Nanobody design against a Xanthomonadaceae DUF6966 domain-containing protein

The site on this DUF6966 domain-containing protein posed a problem of mixed chemistry. Its helices set greasy and aromatic side chains among charged ones, beside loops rich in glycine and serine, so a binder had to cover nonpolar surface without stranding polar groups. All structures and outcomes here were computed, and none was measured in an assay.

Target sequence: MESMRELEEVLRRLVTLLSDPEAKQWRKRVEKYVGQIASGNVSGTSDFLAMYQGGMGSFLDLQGSSVDSHQELSSLRDRAYNLAREVVK

Starting nanobody: QVQLQESGGGLVQAGGSLRLSCAASGNIFGIYMMGWYRQAPGKERELVAGIFSRGKALYADSVKGRFTISRDNAKNTVYLQMNSLKPEDTAVYYCAVEIGGYGNPYYRGDYWGQGTQVTVSS

Structure prediction before any mutation:
Amino acid sequence: MESMRELEEVLRRLVTLLSDPEAKQWRKRVEKYVGQIASGNVSGTSDFLAMYQGGMGSFLDLQGSSVDSHQELSSLRDRAYNLAREVVK
Amino acid sequence: QVQLQESGGGLVQAGGSLRLSCAASGNIFGIYMMGWYRQAPGKERELVAGIFSRGKALYADSVKGRFTISRDNAKNTVYLQMNSLKPEDTAVYYCAVEIGGYGNPYYRGDYWGQGTQVTVSS
């Protein structure tokens, strides 16, 4: 499925942007989900989407280390959210 | 629904200063970043400065050392102090916020102001 392939690509790029120590727990959760997606398994999607609940210190509160990396982080988070919802339809 | 009220733009000579303000009101719970984008004619909108919920600020390289972003959390207002202005800083400046979604697991909505013109004459 084209959405599955794109989701894997987006998630792998997102992992590279979650390199700071304070992002470690989130990076590990994304790494787990990308492994599942790469094997054609969407069963972890609800756990991934639960990361988007928000609040102080949440996945949504993470920032990039530069203006450019922050814009990419924001774009990838948006894209991953939308693709994850697509693959479970 | 978030409303953003920008002010402080105008015409200034090169080397001058301006201070932009942006007040956020409405459903402002969950704002993660407040910031300023700018768009010059024929160019794409670019992030100039952002201040995050943890108080860290990021700046585009072209404005580092000249621009300072600050936030008054009690007023939900962000400021951009622009010093040593150059003609290439001429643009429409947009206030923007990154907000998380609630009740719907959409992680964020971006809200934008109407924009304020900054013109730097040589």
């Amino acid at each position: 499925m084209e959405s599955m392939r794109e989701l894997e690509e987006v998630l792998r790029r997102l992992v590279t942007l979650l390199s700071d120590p304070e992002a470690k727990q989130w990076r590990k959760r994304v790494e787990k989900y990308v492994g599942q997606i790469a094997s054609g398994n969407v069963s972890g999607t609800s756990d991934f989407l639960a990361m988007y609940q928000g609040g102080m210190g949440s996945f949504l509160d993470l920032q990039g280390s530069s203006v450019d990396s922050h814009q990419e982080l924001s774009s990838l988070r948006d894209r991953a959210y939308n693709l994850a919802r697509e693959v479970v339809k | 629904q978030v409303q953003l009220q920008e002010s402080g733009g105008g015409l200034v000579q090169a080397g001058g200063s301006l201070r932009l303000s942006c007040a956020a009101s409405g459903n402002i719970f969950g704002i993660y970043m407040m910031g300023w984008y700018r768009q010059a004619p024929g160019k794409e909108r670019e992030l100039v400065a952002g201040i995050f919920s943890r108080g860290k600020a990021l700046y585009a390289d072209s404005v580092k050392g000249r621009f300072t972003i600050s936030r008054d959390n009690a007023k939900n207002t962000v400021y951009l102090q622009m010093n040593s202005l150059k003609p290439e800083d001429t643009a429409v400046y947009y206030c923007a916020v990154e907000i998380g979604g609630y009740g719907n697991p959409y992680y964020r909505g971006d809200y934008w102001g109407q924009g304020t013109q900054v013109t730097v004459s040589s």

Numbering is sequential along each chain. Every replacement was made in the nanobody, on the best design so far.

The first variant changed methionine 33 to phenylalanine in CDR1. The starting design had no reliable placement on the target, so the methionine had no assignable partners. Here the replacement lowered predicted binding and was dropped. The variant could not be placed reliably either, leaving the loss unexplained.

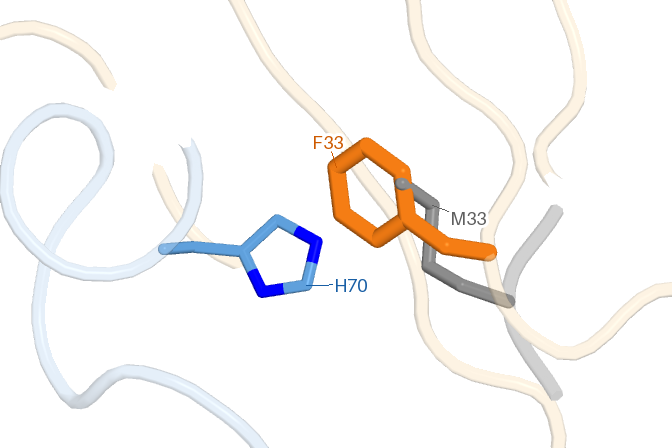
Methionine 33 to phenylalanine with target His70, showing the old side chain in gray, the new one in orange and the target in blue. Only one of the repeated predictions is pictured each time, with dashes for its possible hydrogen bonds; the discussion ignores those that don't recur across predictions.

Aspartate 110 to isoleucine, in CDR3, also began without known contacts. This variant was predicted to bind better and was kept. The complex now had a credible arrangement, with Ile110 against the target's Ser74 and Asp78. Removing a negative charge near that aspartate probably relieved repulsion.

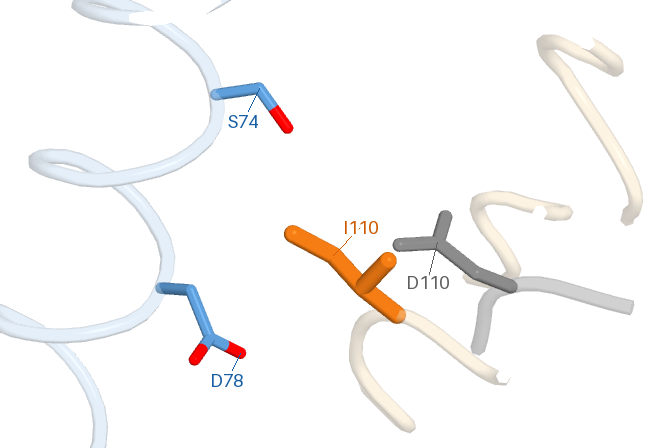
Aspartate 110 to isoleucine, with target Ser74 and Asp78.

Tyrosine 107 to threonine replaced a CDR3 ring that lay against the target's Tyr52, Leu60, Asp78 and Tyr81 and hydrogen-bonded to Asp78. The variant greatly underperformed the best design so far in the prediction and was discarded. Its placement became uncertain, suggesting that threonine was too small to anchor the loop on this largely nonpolar patch.

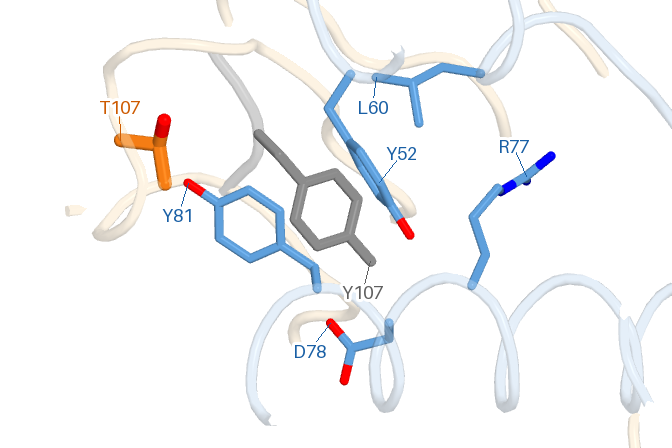
Tyrosine 107 to threonine, laid onto the earlier design's pose, with target Tyr52, Leu60, Asp78 and Tyr81.

Arginine 108 to tyrosine altered a neighbor with no lasting target contact. The modelled hold on the target tightened greatly, and the replacement was carried forward. Tyr108 settled against the target's Tyr52, Leu60, Asp78 and Tyr81, displacing binder Tyr107 from target Tyr52. Binder Pro105 reached target Leu49 and Tyr52, and binder Gly103 formed a backbone hydrogen bond with target Gln53. Although binder Glu98 lost hydrogen bonds, the added ring apparently seated CDR3 more fully.

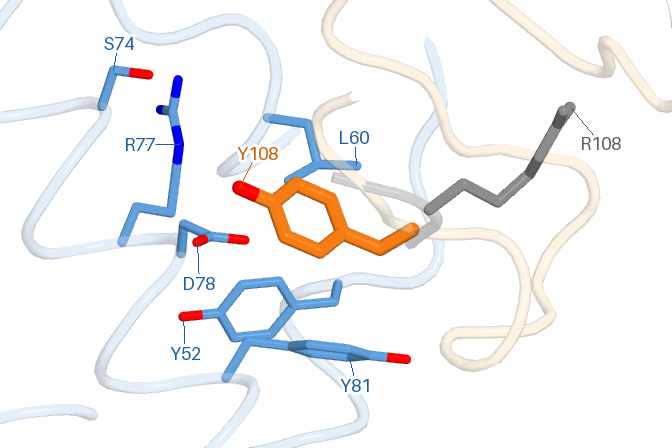
Arginine 108 to tyrosine, with target Tyr52, Leu60, Asp78 and Tyr81.

In CDR2, serine 53 to asparagine lengthened a residue that only grazed the target's Asp61. This form was predicted to perform on a par with the best design so far and was not adopted. Asn53 hydrogen-bonded to that aspartate, perhaps merely replacing a bond to water.

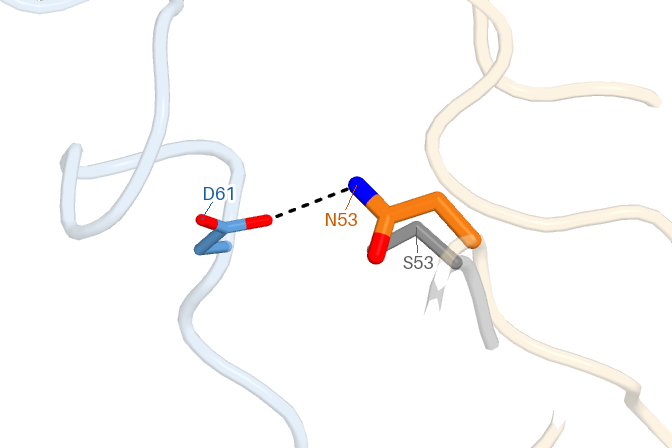
Serine 53 to asparagine, with target Asp61.

Leucine 58 to tyrosine enlarged a CDR2 residue resting on the target's Ser65 and Ser66. The variant was expected to fall far short of the best design so far and was dropped. The ring met target Ser66, Val67 and His70 and hydrogen-bonded to the histidine, while binder Leu47 lost contact with His70. It may have crowded out useful framework packing.

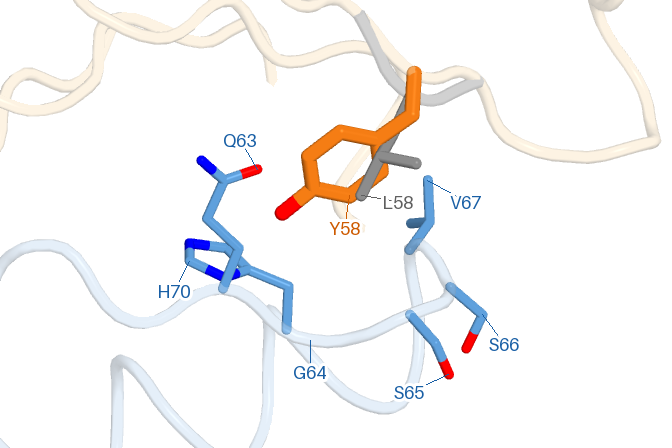
Leucine 58 to tyrosine, with target Ser65, Ser66, Val67 and His70.

Tyrosine 102 to aspartate came with tyrosine 108 to tryptophan. The former tyrosine brushed the target's Gln53, and the latter covered its Tyr52, Leu60, Asp78 and Tyr81. Here the pair sharply lowered predicted binding and was rejected. Asp102 found no steady partner. Trp108 kept the patch and added target Arg77, but binder Pro105 left target Leu49 and Tyr52. Either the charge or the larger ring could have unsettled the loop.

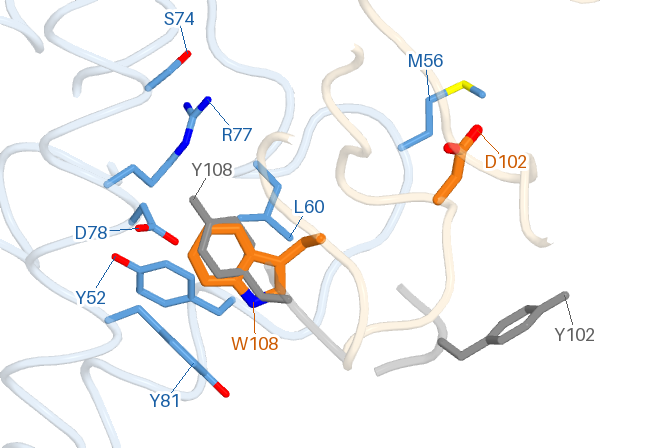
Tyrosine 102 to aspartate and tyrosine 108 to tryptophan, with target Tyr52, Leu60, Arg77, Asp78 and Tyr81.

Arginine 54 to leucine removed a CDR2 charge in light contact with the target's Met56 and Asp61. The variant showed no predicted gain or loss, and arginine stayed. Leu54 had no lasting target contact, suggesting that this position contributed little at that stage.

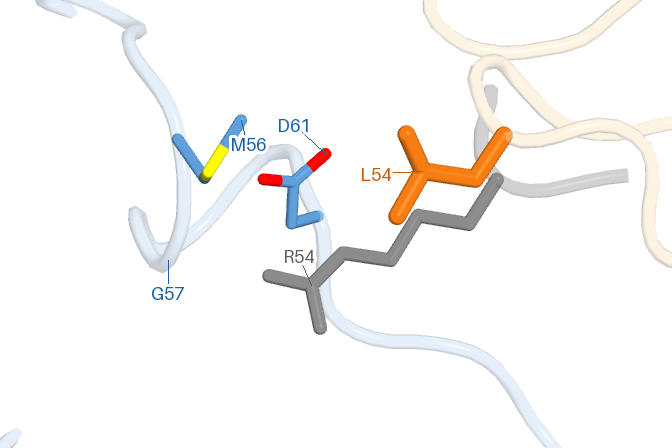
Arginine 54 to leucine, with target Met56 and Asp61.

Glutamate 98 to serine was combined with proline 105 to histidine, both in CDR3. The glutamate formed a salt bridge with the target's Arg77, while the proline lay against its Leu49, Tyr52 and Gln53 and made a backbone hydrogen bond to its Tyr81. The pair ranked far below the best design so far in modelled binding and was discarded. Ser98 lost touch with the target, His105 only skimmed target Gln53, and binder Tyr32 and Tyr37 lost contacts as the nanobody shifted. The lost charge pair, the lost packing or both could have been responsible.

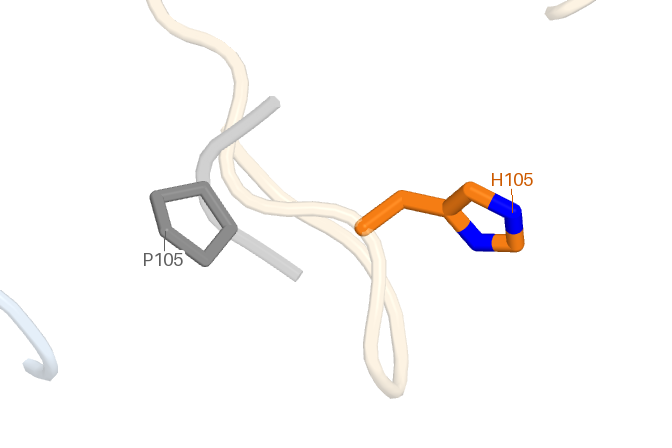
Proline 105 to histidine, with the old binder laid onto the new pose and no target residue close enough to draw.

Arginine 54 to isoleucine and lysine 56 to serine altered CDR2 residues with glancing contacts, the arginine to the target's Met56 and Asp61 and the lysine to its Gln63. The predicted hold was essentially unchanged, and neither was kept. Ile54 grazed target Gln63 and Ser56 hydrogen-bonded to it, consistent with a tolerant edge of the interface.

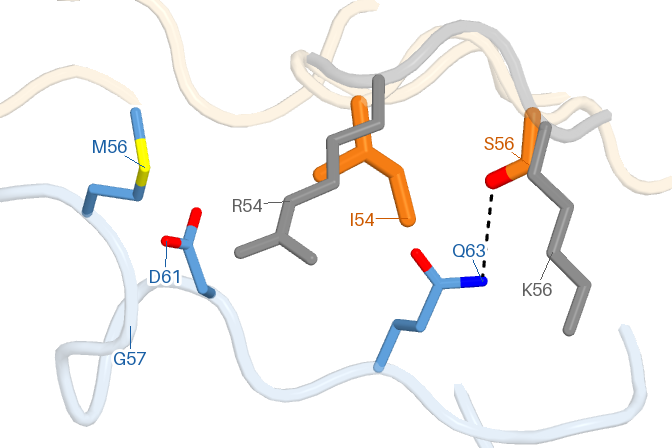
Arginine 54 to isoleucine and lysine 56 to serine, with target Met56, Asp61 and Gln63.

Leucine 58 to arginine put a charge where leucine met the target's Ser65 and Ser66. This form performed far worse in the prediction, so leucine stayed. Arg58 hydrogen-bonded to target Gln63 and to the backbone of target Gly64 and Ser65. Those bonds may not have repaid the cost of stripping water from a long, charged side chain.

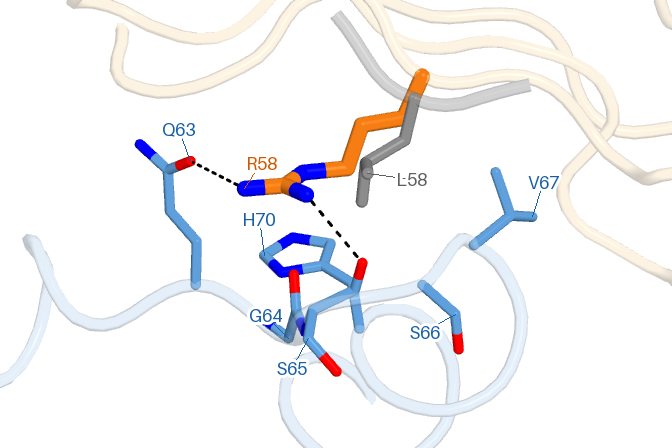
Leucine 58 to arginine, with target Gln63, Gly64, Ser65 and Ser66.

Leucine 58 to histidine was paired with isoleucine 110 to methionine. The leucine sat on the target's Ser65 and Ser66, and the isoleucine on its Asp78. The variant was expected to bind much less well and was dropped. His58 retained only target Ser65, Met110 skimmed target Ser74 and Asp78, and binder Leu47 again left target His70. Looser packing at either position could explain the loss.

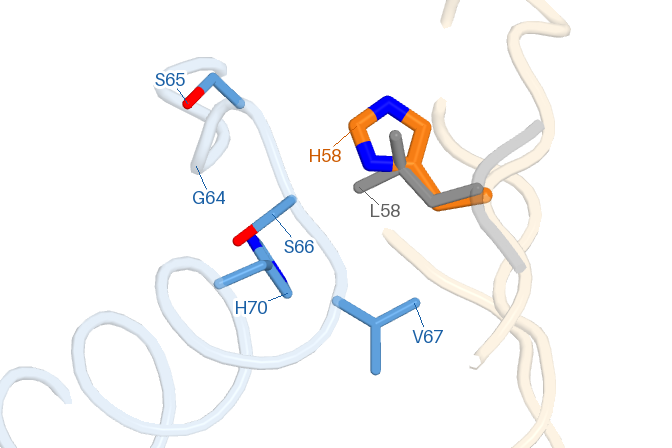
Leucine 58 to histidine, with target Ser65, Ser66 and His70.

Glycine 109 to tyrosine added a ring at a CDR3 position with no steady target contact. Here predicted binding fell steeply, and glycine was retained. Tyr109 only just reached the target's Arg85, while binder Gly103 lost its bond to target Gln53 and binder Pro105 left target Leu49 and Tyr52. The loop may have needed glycine's backbone freedom.

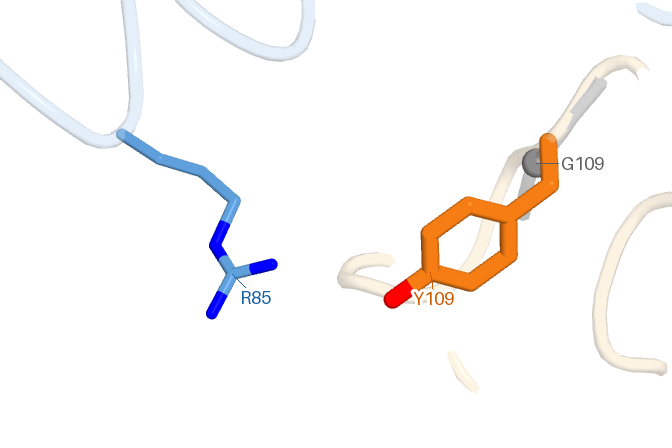
Glycine 109 to tyrosine, with target Arg85.

Leucine 58 to phenylalanine came with proline 105 to serine. The leucine contacted the target's Ser65 and Ser66, and the proline its Leu49, Tyr52, Gln53 and Tyr81. The variant was predicted to bind worse and was set aside. Phe58 moved to target Val67 and His70, and Ser105 only brushed target Tyr52 and Gln53. Both gave up earlier packing, so neither could be blamed alone.

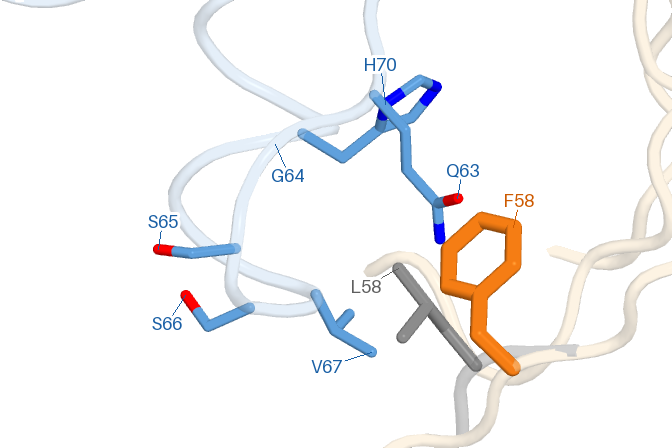
Leucine 58 to phenylalanine, with target Ser65, Ser66, Val67 and His70.

Glycine 101 to tyrosine and asparagine 104 to glycine altered CDR3 residues that both grazed the target's Gln53, the glycine also nearing its Gly54 and the asparagine its Tyr52. The pair outperformed the best design so far in modelled binding and was carried forward. Tyr101 lightly met target Gly54, Gly55 and Leu60, and the Gly104 backbone hydrogen-bonded to target Gln53. Binder Tyr106 took over target Leu49 and Tyr52 from Pro105. The rearranged loop presumably fitted better, though neither replacement was tested alone.

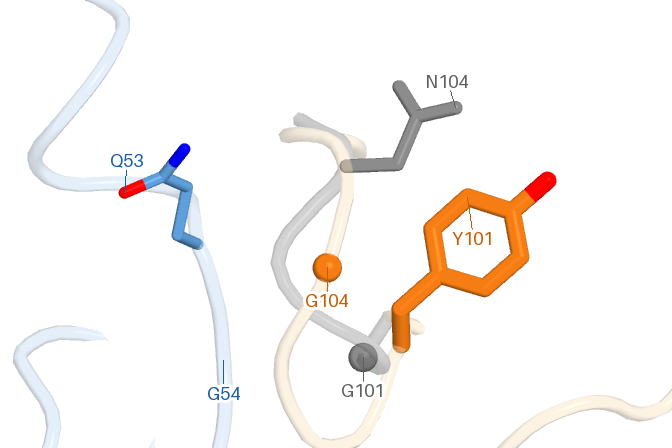
Glycine 101 to tyrosine and asparagine 104 to glycine, with target Gln53 and Gly54.

Tyrosine 107 to valine changed a residue now linked to the target's Tyr52 by a backbone hydrogen bond. The predicted hold loosened greatly, and tyrosine stayed. Val107 only skimmed target Tyr81, binder Gly104 lost its bond to target Gln53, and binder Tyr106 lost packing against target Tyr52 and Tyr81. Like threonine, small, branched valine seemed unable to support the loop's bound shape.

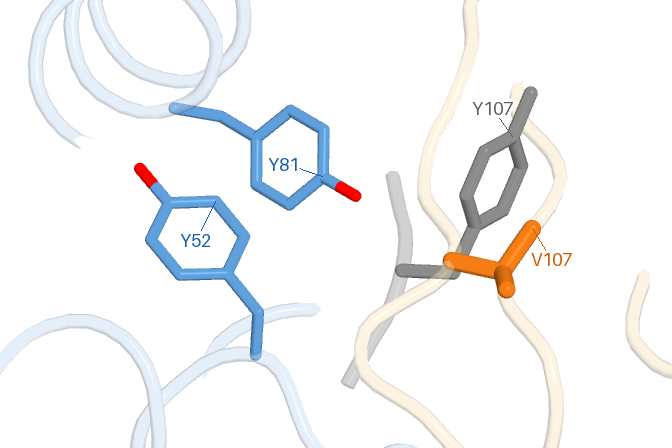
Tyrosine 107 to valine, with target Tyr52 and Tyr81.

Tyrosine 106 to tryptophan enlarged a ring lying against the target's Leu49, Tyr52, Gln53 and Tyr81. This form was computed to bind about as well as the best design so far and was not adopted. Trp106 extended to target Ser46 and Ala50, but binder Tyr108 ceded target Tyr81 to Tyr107. Gains and losses may have cancelled.

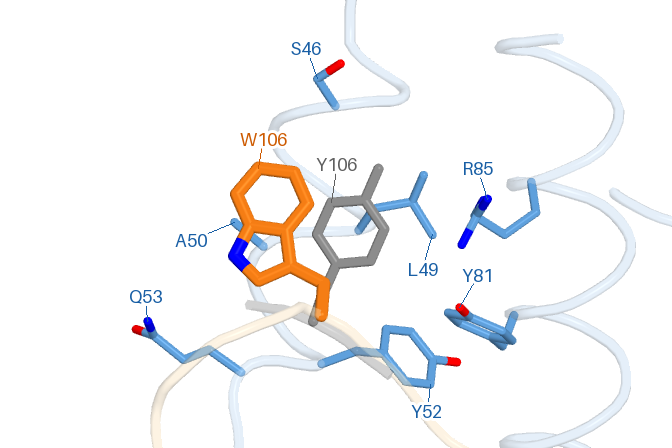
Tyrosine 106 to tryptophan, with target Ser46, Leu49, Ala50, Tyr52, Gln53 and Tyr81.

Leucine 58 to tyrosine was combined with tyrosine 108 to phenylalanine. The leucine rested on the target's Ser65 and Ser66, while the tyrosine covered its Tyr52, Leu60, Arg77, Asp78 and Tyr81 and hydrogen-bonded to Arg77. The variant was expected to fall well below the best design so far and was rejected. It could not be placed reliably. Tyr58 had already fared badly alone, so the cost of removing the hydroxyl at 108 remained unknown.

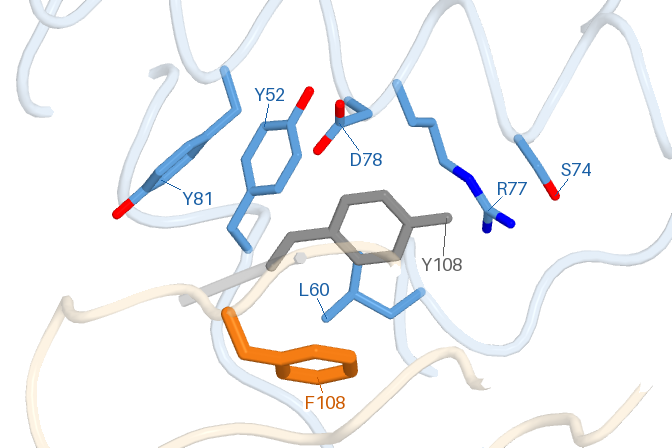
Tyrosine 108 to phenylalanine, with target Tyr52, Leu60, Arg77, Asp78 and Tyr81.

The best design overall carried Tyr101, Gly104, Tyr108 and Ile110. It had a confidently modelled interface and was predicted to bind far better than the start.

Final nanobody: QVQLQESGGGLVQAGGSLRLSCAASGNIFGIYMMGWYRQAPGKERELVAGIFSRGKALYADSVKGRFTISRDNAKNTVYLQMNSLKPEDTAVYYCAVEIGYYGGPYYYGIYWGQGTQVTVSS

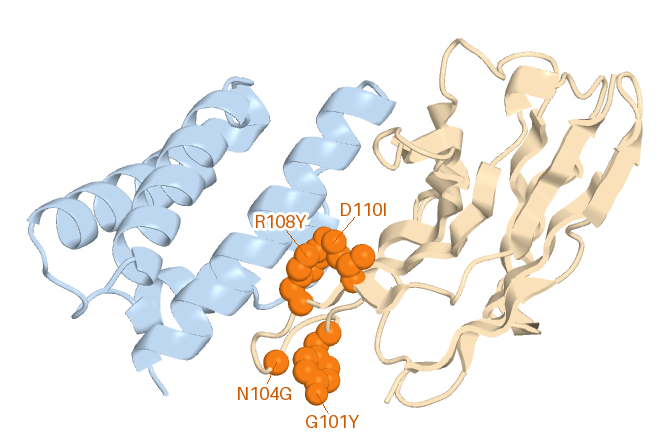
The final complex, with the target in pale blue, the binder in pale orange and side chains that differ from the start as orange spheres.

The predictions favored an aromatic CDR3 spread over the target's Leu49, Tyr52, Leu60 and Tyr81, with tyrosine at binder positions 107 and 108 and tyrosine or tryptophan at 106. They favored isoleucine over aspartate at 110, beside target Asp78, along with Gly109 and the pairing of Tyr101 with Gly104, which brought the binder's backbone against target Gln53 and Gly54. Binder Glu98 supplied the charge partner for target Arg77, though it was never tested alone.

Outside CDR3, the favored design kept compact, nonpolar Leu58 on the target's Ser65 and Ser66, with binder Tyr32 against target Leu60 and Asp61 and framework Leu47 against target Val67, His70 and Gln71. Binder positions 53, 54 and 56 tolerated the replacements tried without gaining from them. The predictions argued against rings or arginine at 58, small branched residues at 107 and bulk at 109, and an extra hydrogen bond was no assurance of better modelled binding.